Client: A tryptophan stands out at this site on a bacterial protein-tyrosine-phosphatase, among tyrosines, prolines and charged residues. I have a 63-residue minibinder against it.

The target is: MKRILFVCHGNICRSPMAEFVMKKIVADAGIADQFEIASAATSTEEIGNPVYPPARRKLAEHGISCDGKTARQITRRDYEHYDYIVAMDANNMRNLSRMLGEDKQHKISLLMNYTDHPRDVADPWYTGNFEATWQDVNDGCRGLLERIRQDLKI

The starting binder is: MNIFYSMVDKSDPDLVLFALMIQRRFEREYRKLKAAGDEDGIKKATERSFRIFEIGHKEYTSQ

Consultant: Every structure and effect here is a model's prediction, untested by experiment. Each mutant is compared with the parent, meaning the best design so far.

Client: Binder F18 rests on target Y52, P53 and P54, while R25 forms salt bridges with target E45 and E46 and touches W125. Is F18I/R25M a stronger binder?

Consultant: No, it is predicted to be far weaker. No reliable bound arrangement emerges. Losing the salt bridges may matter, but the two mutations cannot be separated.

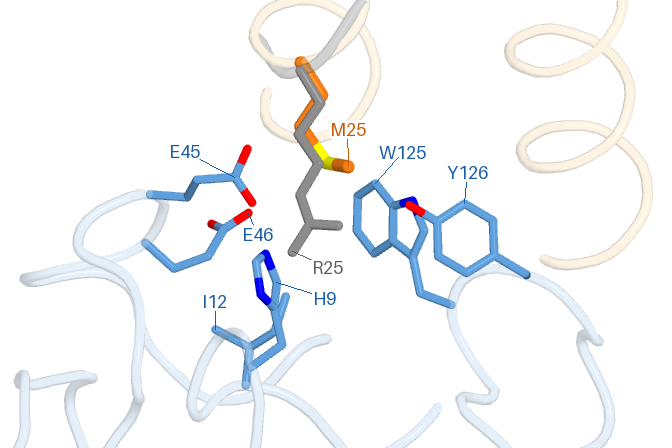
R25M laid onto the parent's pose, with the old side chain gray, the new one orange, and target residues including E45, E46 and W125 blue. Here and below, any dashes link polar atoms that lie close in one sampled model; the text follows the consensus of the predictions, so the two can differ.

Client: What does F18M alone do to engagement at that tyrosine and proline patch?

Consultant: Predicted engagement is stronger, and this becomes the parent. Methionine keeps the same partners, so its flexible chain may simply fit them better than a rigid ring.

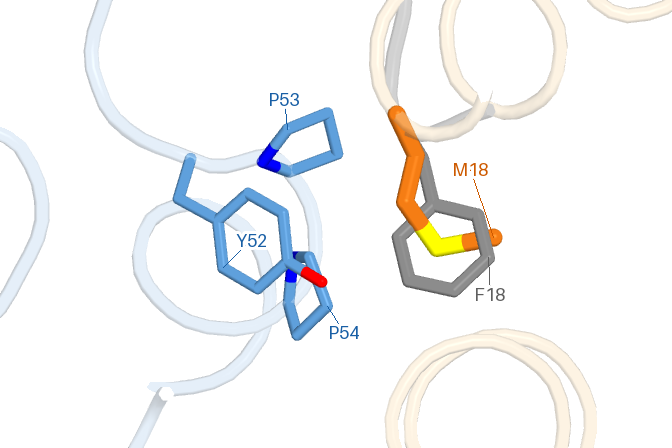
F18M beside target Y52, P53 and P54.

Client: Binder R48 leans on target Y126. How would you summarise R48W?

Consultant: Reduced binding is expected. Tryptophan only grazes Y126, and binder Y60 loses some contact with target P54 and R57. The stiff ring probably cannot follow arginine's reach.

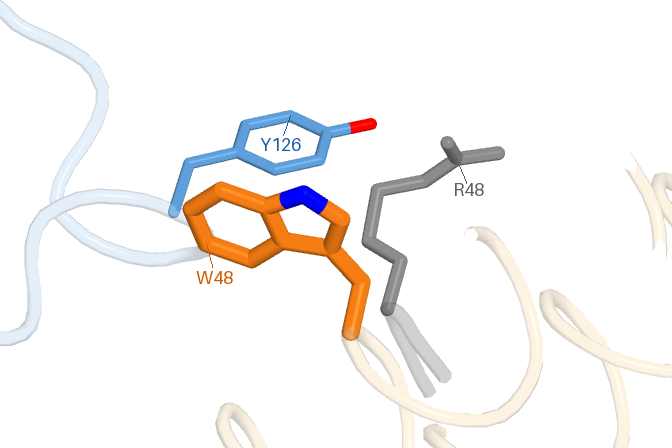
R48W beside target Y126.

Client: Binder R28 hydrogen-bonds to the target's E45 backbone and pairs with E46; binder I52 lies against target W125 and Y126. Is R28Y/I52V stronger?

Consultant: No, weaker in the model. Both replacements keep their packing partners, but tyrosine loses arginine's polar links. That loss or valine's smaller size could be responsible.

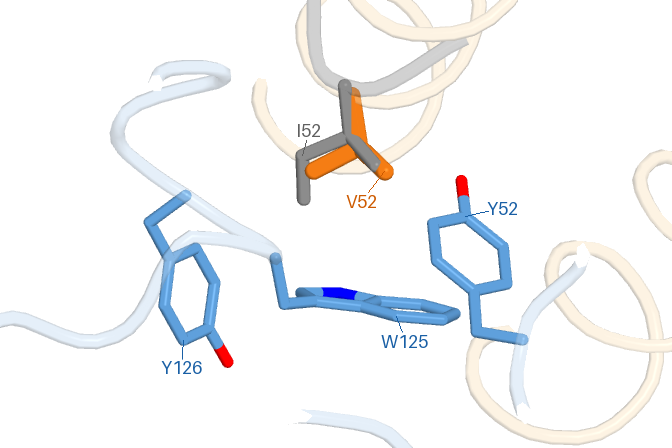
I52V beside target Y52, W125 and Y126.

Client: Binder D40 makes no lasting target contact, while Y60 covers target P53, P54 and R57, hydrogen-bonding to the last. What do you predict for D40E/Y60L?

Consultant: Stronger predicted engagement, so both mutations carry forward. Leucine keeps the packing without the hydrogen bonds, and E40 still has no steady partner. A better nonpolar fit on the prolines is plausible, though neither mutation is isolated.

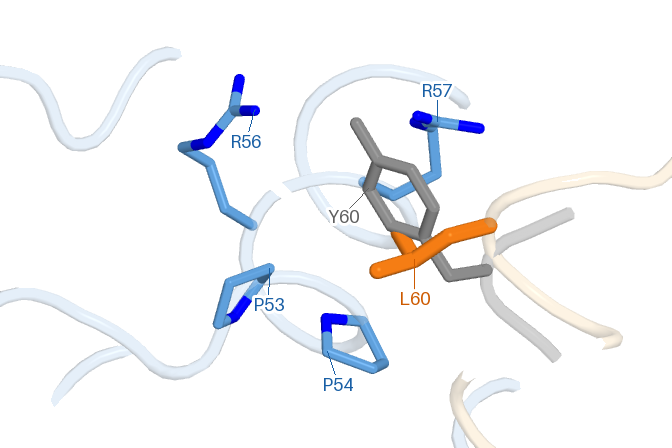
Y60L beside target P53, P54, R56 and R57.

Client: Binder D14 touches target P53 and forms salt bridges with R56 and R57, near the binder's new L60. What is the effect of D14W/L60E?

Consultant: Greatly reduced binding is predicted. Tryptophan lies on target P53 and R56 without the salt bridges; glutamate pairs with R57 but leaves P54. A charge may be a poor substitute for leucine over the prolines.

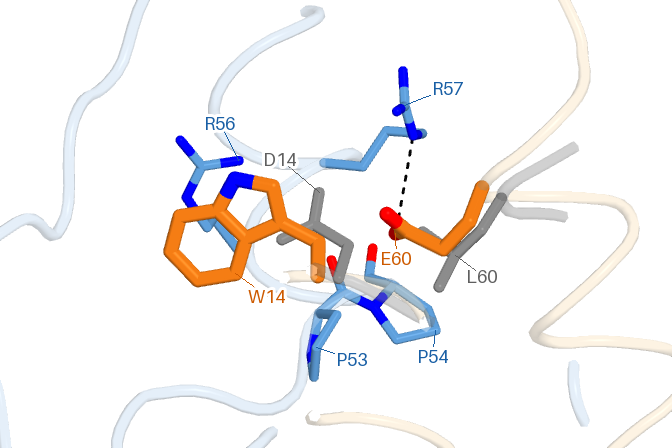
L60E and D14W beside target P53, P54, R56 and R57.

Client: Binder L17 sits on target P50 and P53, and binder G56 just brushes target P54. Does L17F/G56E bind more strongly?

Consultant: No, far more weakly in the model. Phenylalanine adds target N49, and glutamate reaches Y52, P54 and F130, but binder M18 and M21 lose contacts. The added bulk may disturb their seating.

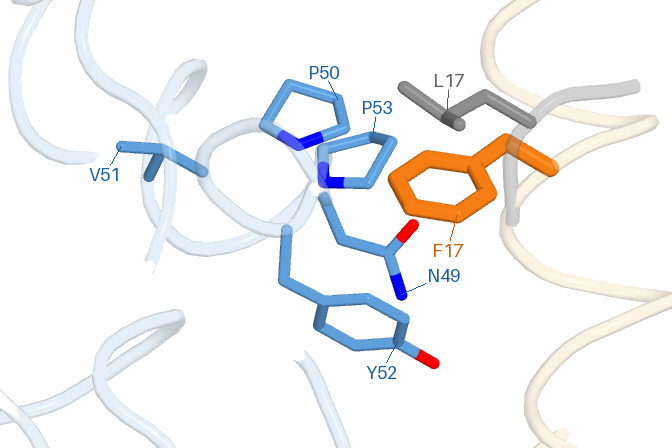
L17F beside target N49, P50, Y52 and P53.

Client: Binder M21 nestles against target I12, N49 and Y52, and binder I52 against target W125 and Y126. What should M21N/I52M do?

Consultant: Expect much weaker engagement. Asparagine retains only target Y52, while methionine trades Y126 for F130. A short polar residue probably covers this patch poorly, although either mutation could contribute.

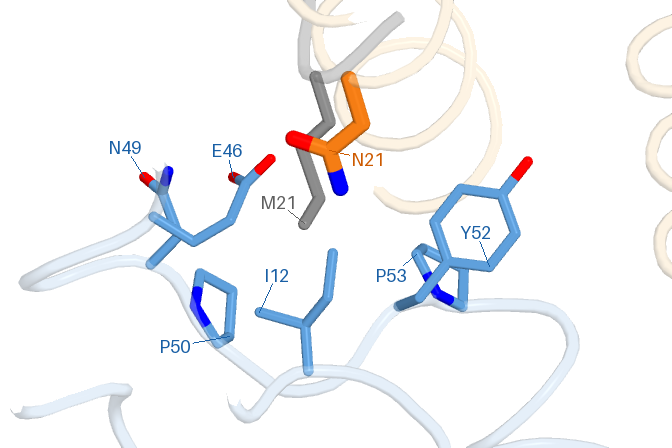
M21N beside target I12, N49 and Y52.

Client: How does binding respond to D14F, which replaces the aspartate paired with target R56 and R57?

Consultant: It is predicted to be essentially unaltered, so the parent stays. Phenylalanine rests on target P53 and R56, and packing perhaps compensates for the lost salt bridges.

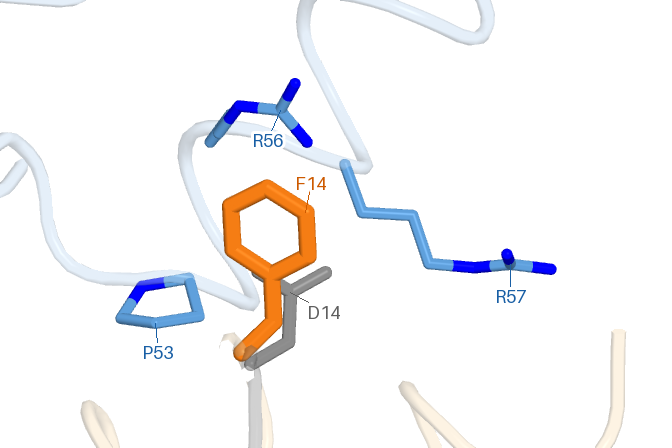
D14F beside target P53, R56 and R57.

Client: D14L/L60F changes that aspartate and the leucine on target P53, P54 and R57. Is it stronger than the parent?

Consultant: No, it is modelled as weaker. Binder L14 meets target P53 and R56, while F60 keeps leucine's partners and adds a backbone hydrogen bond to R57. The tolerance of D14F points tentatively to position 60, but the contacts do not explain the decline.

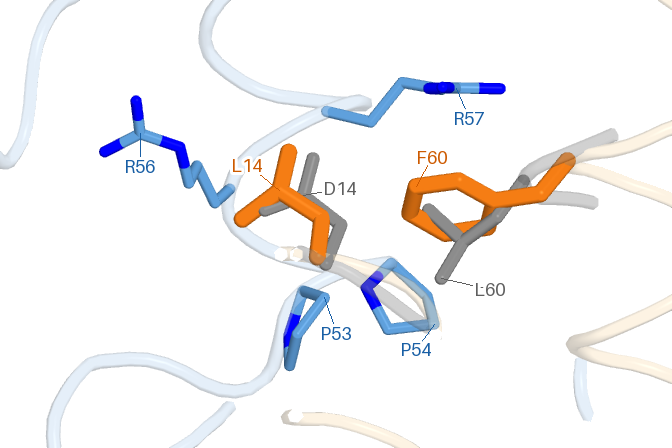
L60F and D14L beside target P53, P54, R56 and R57.

Client: What is your forecast for M21E, at the methionine touching target I12, N49 and Y52?

Consultant: Weaker engagement is expected. Glutamate contacts target I12, Y52 and W125, but brings negative charge close to E46. Binder R25 and R28 also lose salt bridges. This spot seems to prefer a nonpolar chain.

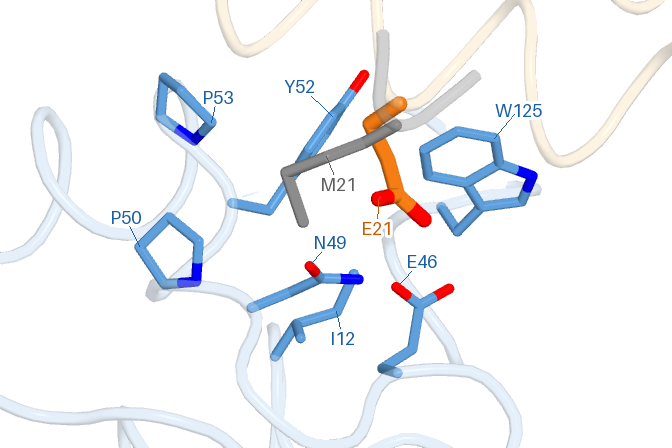
M21E beside target I12, E46, Y52 and W125.

Client: Binder R24 hydrogen-bonds to target N49, and D14 pairs with the target's arginines. How would you sum up D14M/R24Q?

Consultant: Predicted binding is about the same, and neither mutation is kept. Glutamine preserves the bond to N49, and methionine lies on target P53 and R56. Neither original charge appears essential.

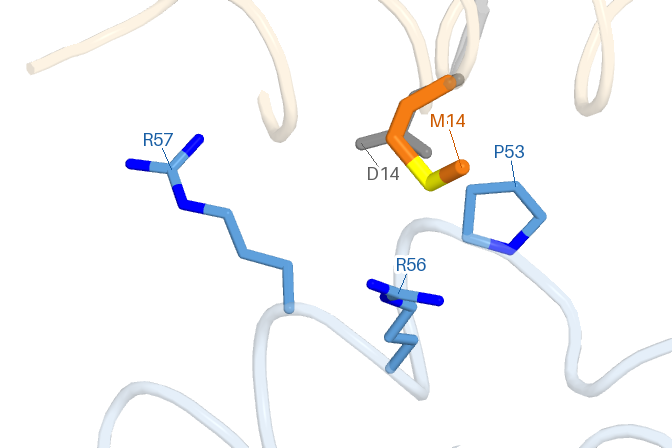
D14M beside target P53, R56 and R57.

Client: Binder I22 touches target W125. Is I22M/R24M, which also replaces the partner of target N49, a stronger binder?

Consultant: No, the prediction is far weaker. Binder M22 adds target Y52, but M24 scarcely reaches N49, and binder R25 loses its salt bridge to target E46. The missing hydrogen bond at position 24 may contribute, as may altered packing at 22.

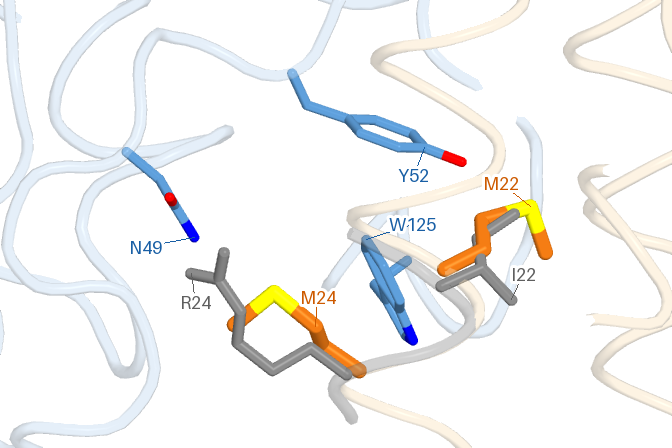
I22M and R24M beside target N49, Y52 and W125.

Client: Binder M18 rests on target Y52 and P53, while binder G56 skims target P54. What happens to engagement with M18I/G56W?

Consultant: It is expected to fall sharply. Isoleucine adds target P54, and tryptophan reaches Y52, P54, G128 and F130, while binder I55 loses target G128. As with the G56E mutant, crowding is plausible, though branched isoleucine may also fit poorly.

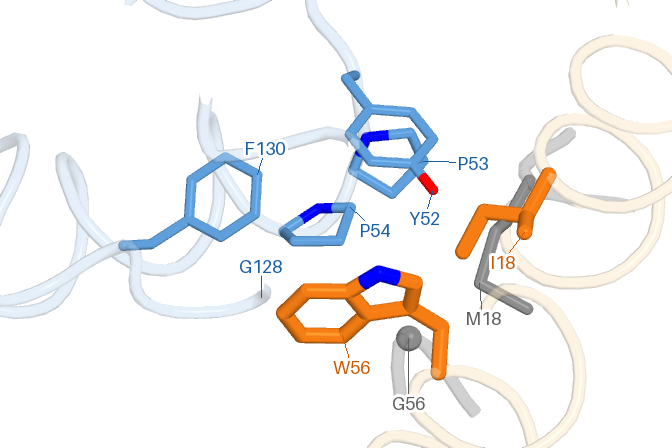
G56W and M18I beside target Y52, P53, P54, G128 and F130.

Client: With binder R24 bonded to target N49 and binder I55 against target G128, what is the consequence of R24Q/I55K?

Consultant: Enhanced binding is predicted, making this the parent. Glutamine holds N49, while lysine lies along target T127 and G128 and hydrogen-bonds to the Y126 backbone. Binder E59 also gains target K58 and F130. Lysine's reach and polar tip may explain the gain, though it never appears alone.

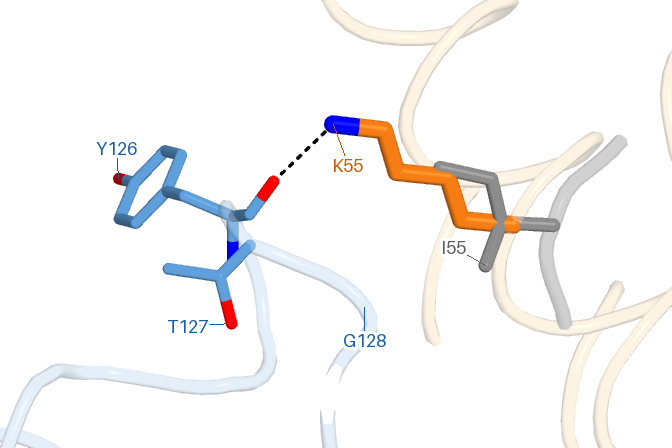
I55K beside target Y126, T127 and G128.

Client: Binder D14 still pairs with target R56 and R57, and binder R25 with target E45 and E46. Is D14W/R25K stronger?

Consultant: No, equivalent in the model, so the parent stays. Tryptophan covers target P53 and R56. Lysine keeps target E45 and W125, while binder R28 picks up E46, perhaps compensating. This also suggests that L60E is the main liability in D14W/L60E.

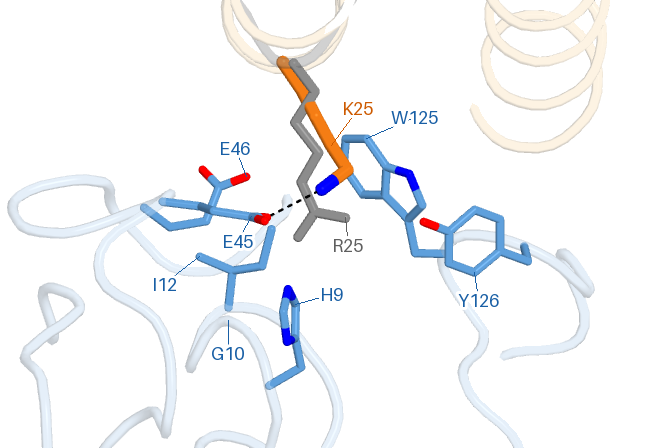
R25K beside target E45, E46 and W125.

Client: Which design comes out best overall?

Consultant: The one carrying F18M/R24Q/D40E/I55K/Y60L, predicted to bind far better than the start. Its sequence is: MNIFYSMVDKSDPDLVLMALMIQQRFEREYRKLKAAGDEEGIKKATERSFRIFEKGHKELTSQ

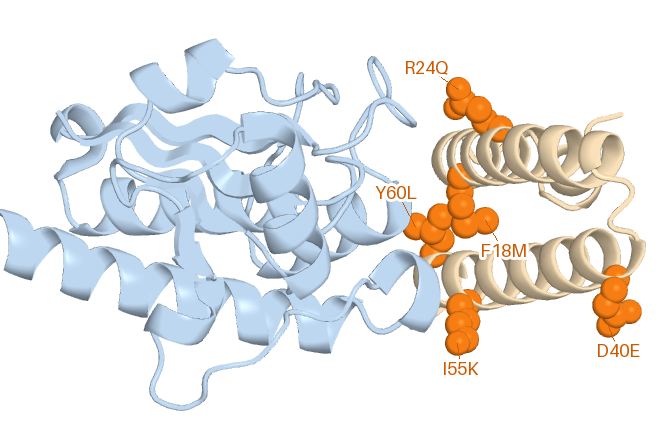
The final complex, with the target pale blue, the binder pale orange, and side chains that differ from the start as orange spheres.

Client: What does this target want from a binder?

Consultant: The predictions favor a nonpolar center built from the binder's second and third helices. Binder L17, M18, M21 and L60 cover the target's I12, Y52 and prolines, while binder I22, R48 and I52 meet target W125 and Y126. Single mutations support methionine over phenylalanine at 18, methionine over glutamate at 21, and arginine over tryptophan at 48.

Around that center, they favor positive side chains at binder 25 and 28 facing target E45 and E46, a hydrogen-bonding residue at 24 for target N49, and lysine at 55 for the target's Y126 backbone. Binder position 14 accepts either aspartate or several nonpolar residues.

They argue against negative charge at binder 21 and, less certainly because those mutations come in pairs, against glutamate or aromatic rings at 60 and large replacements for the binder's G56. Extra contacts alone do not ensure better predicted binding.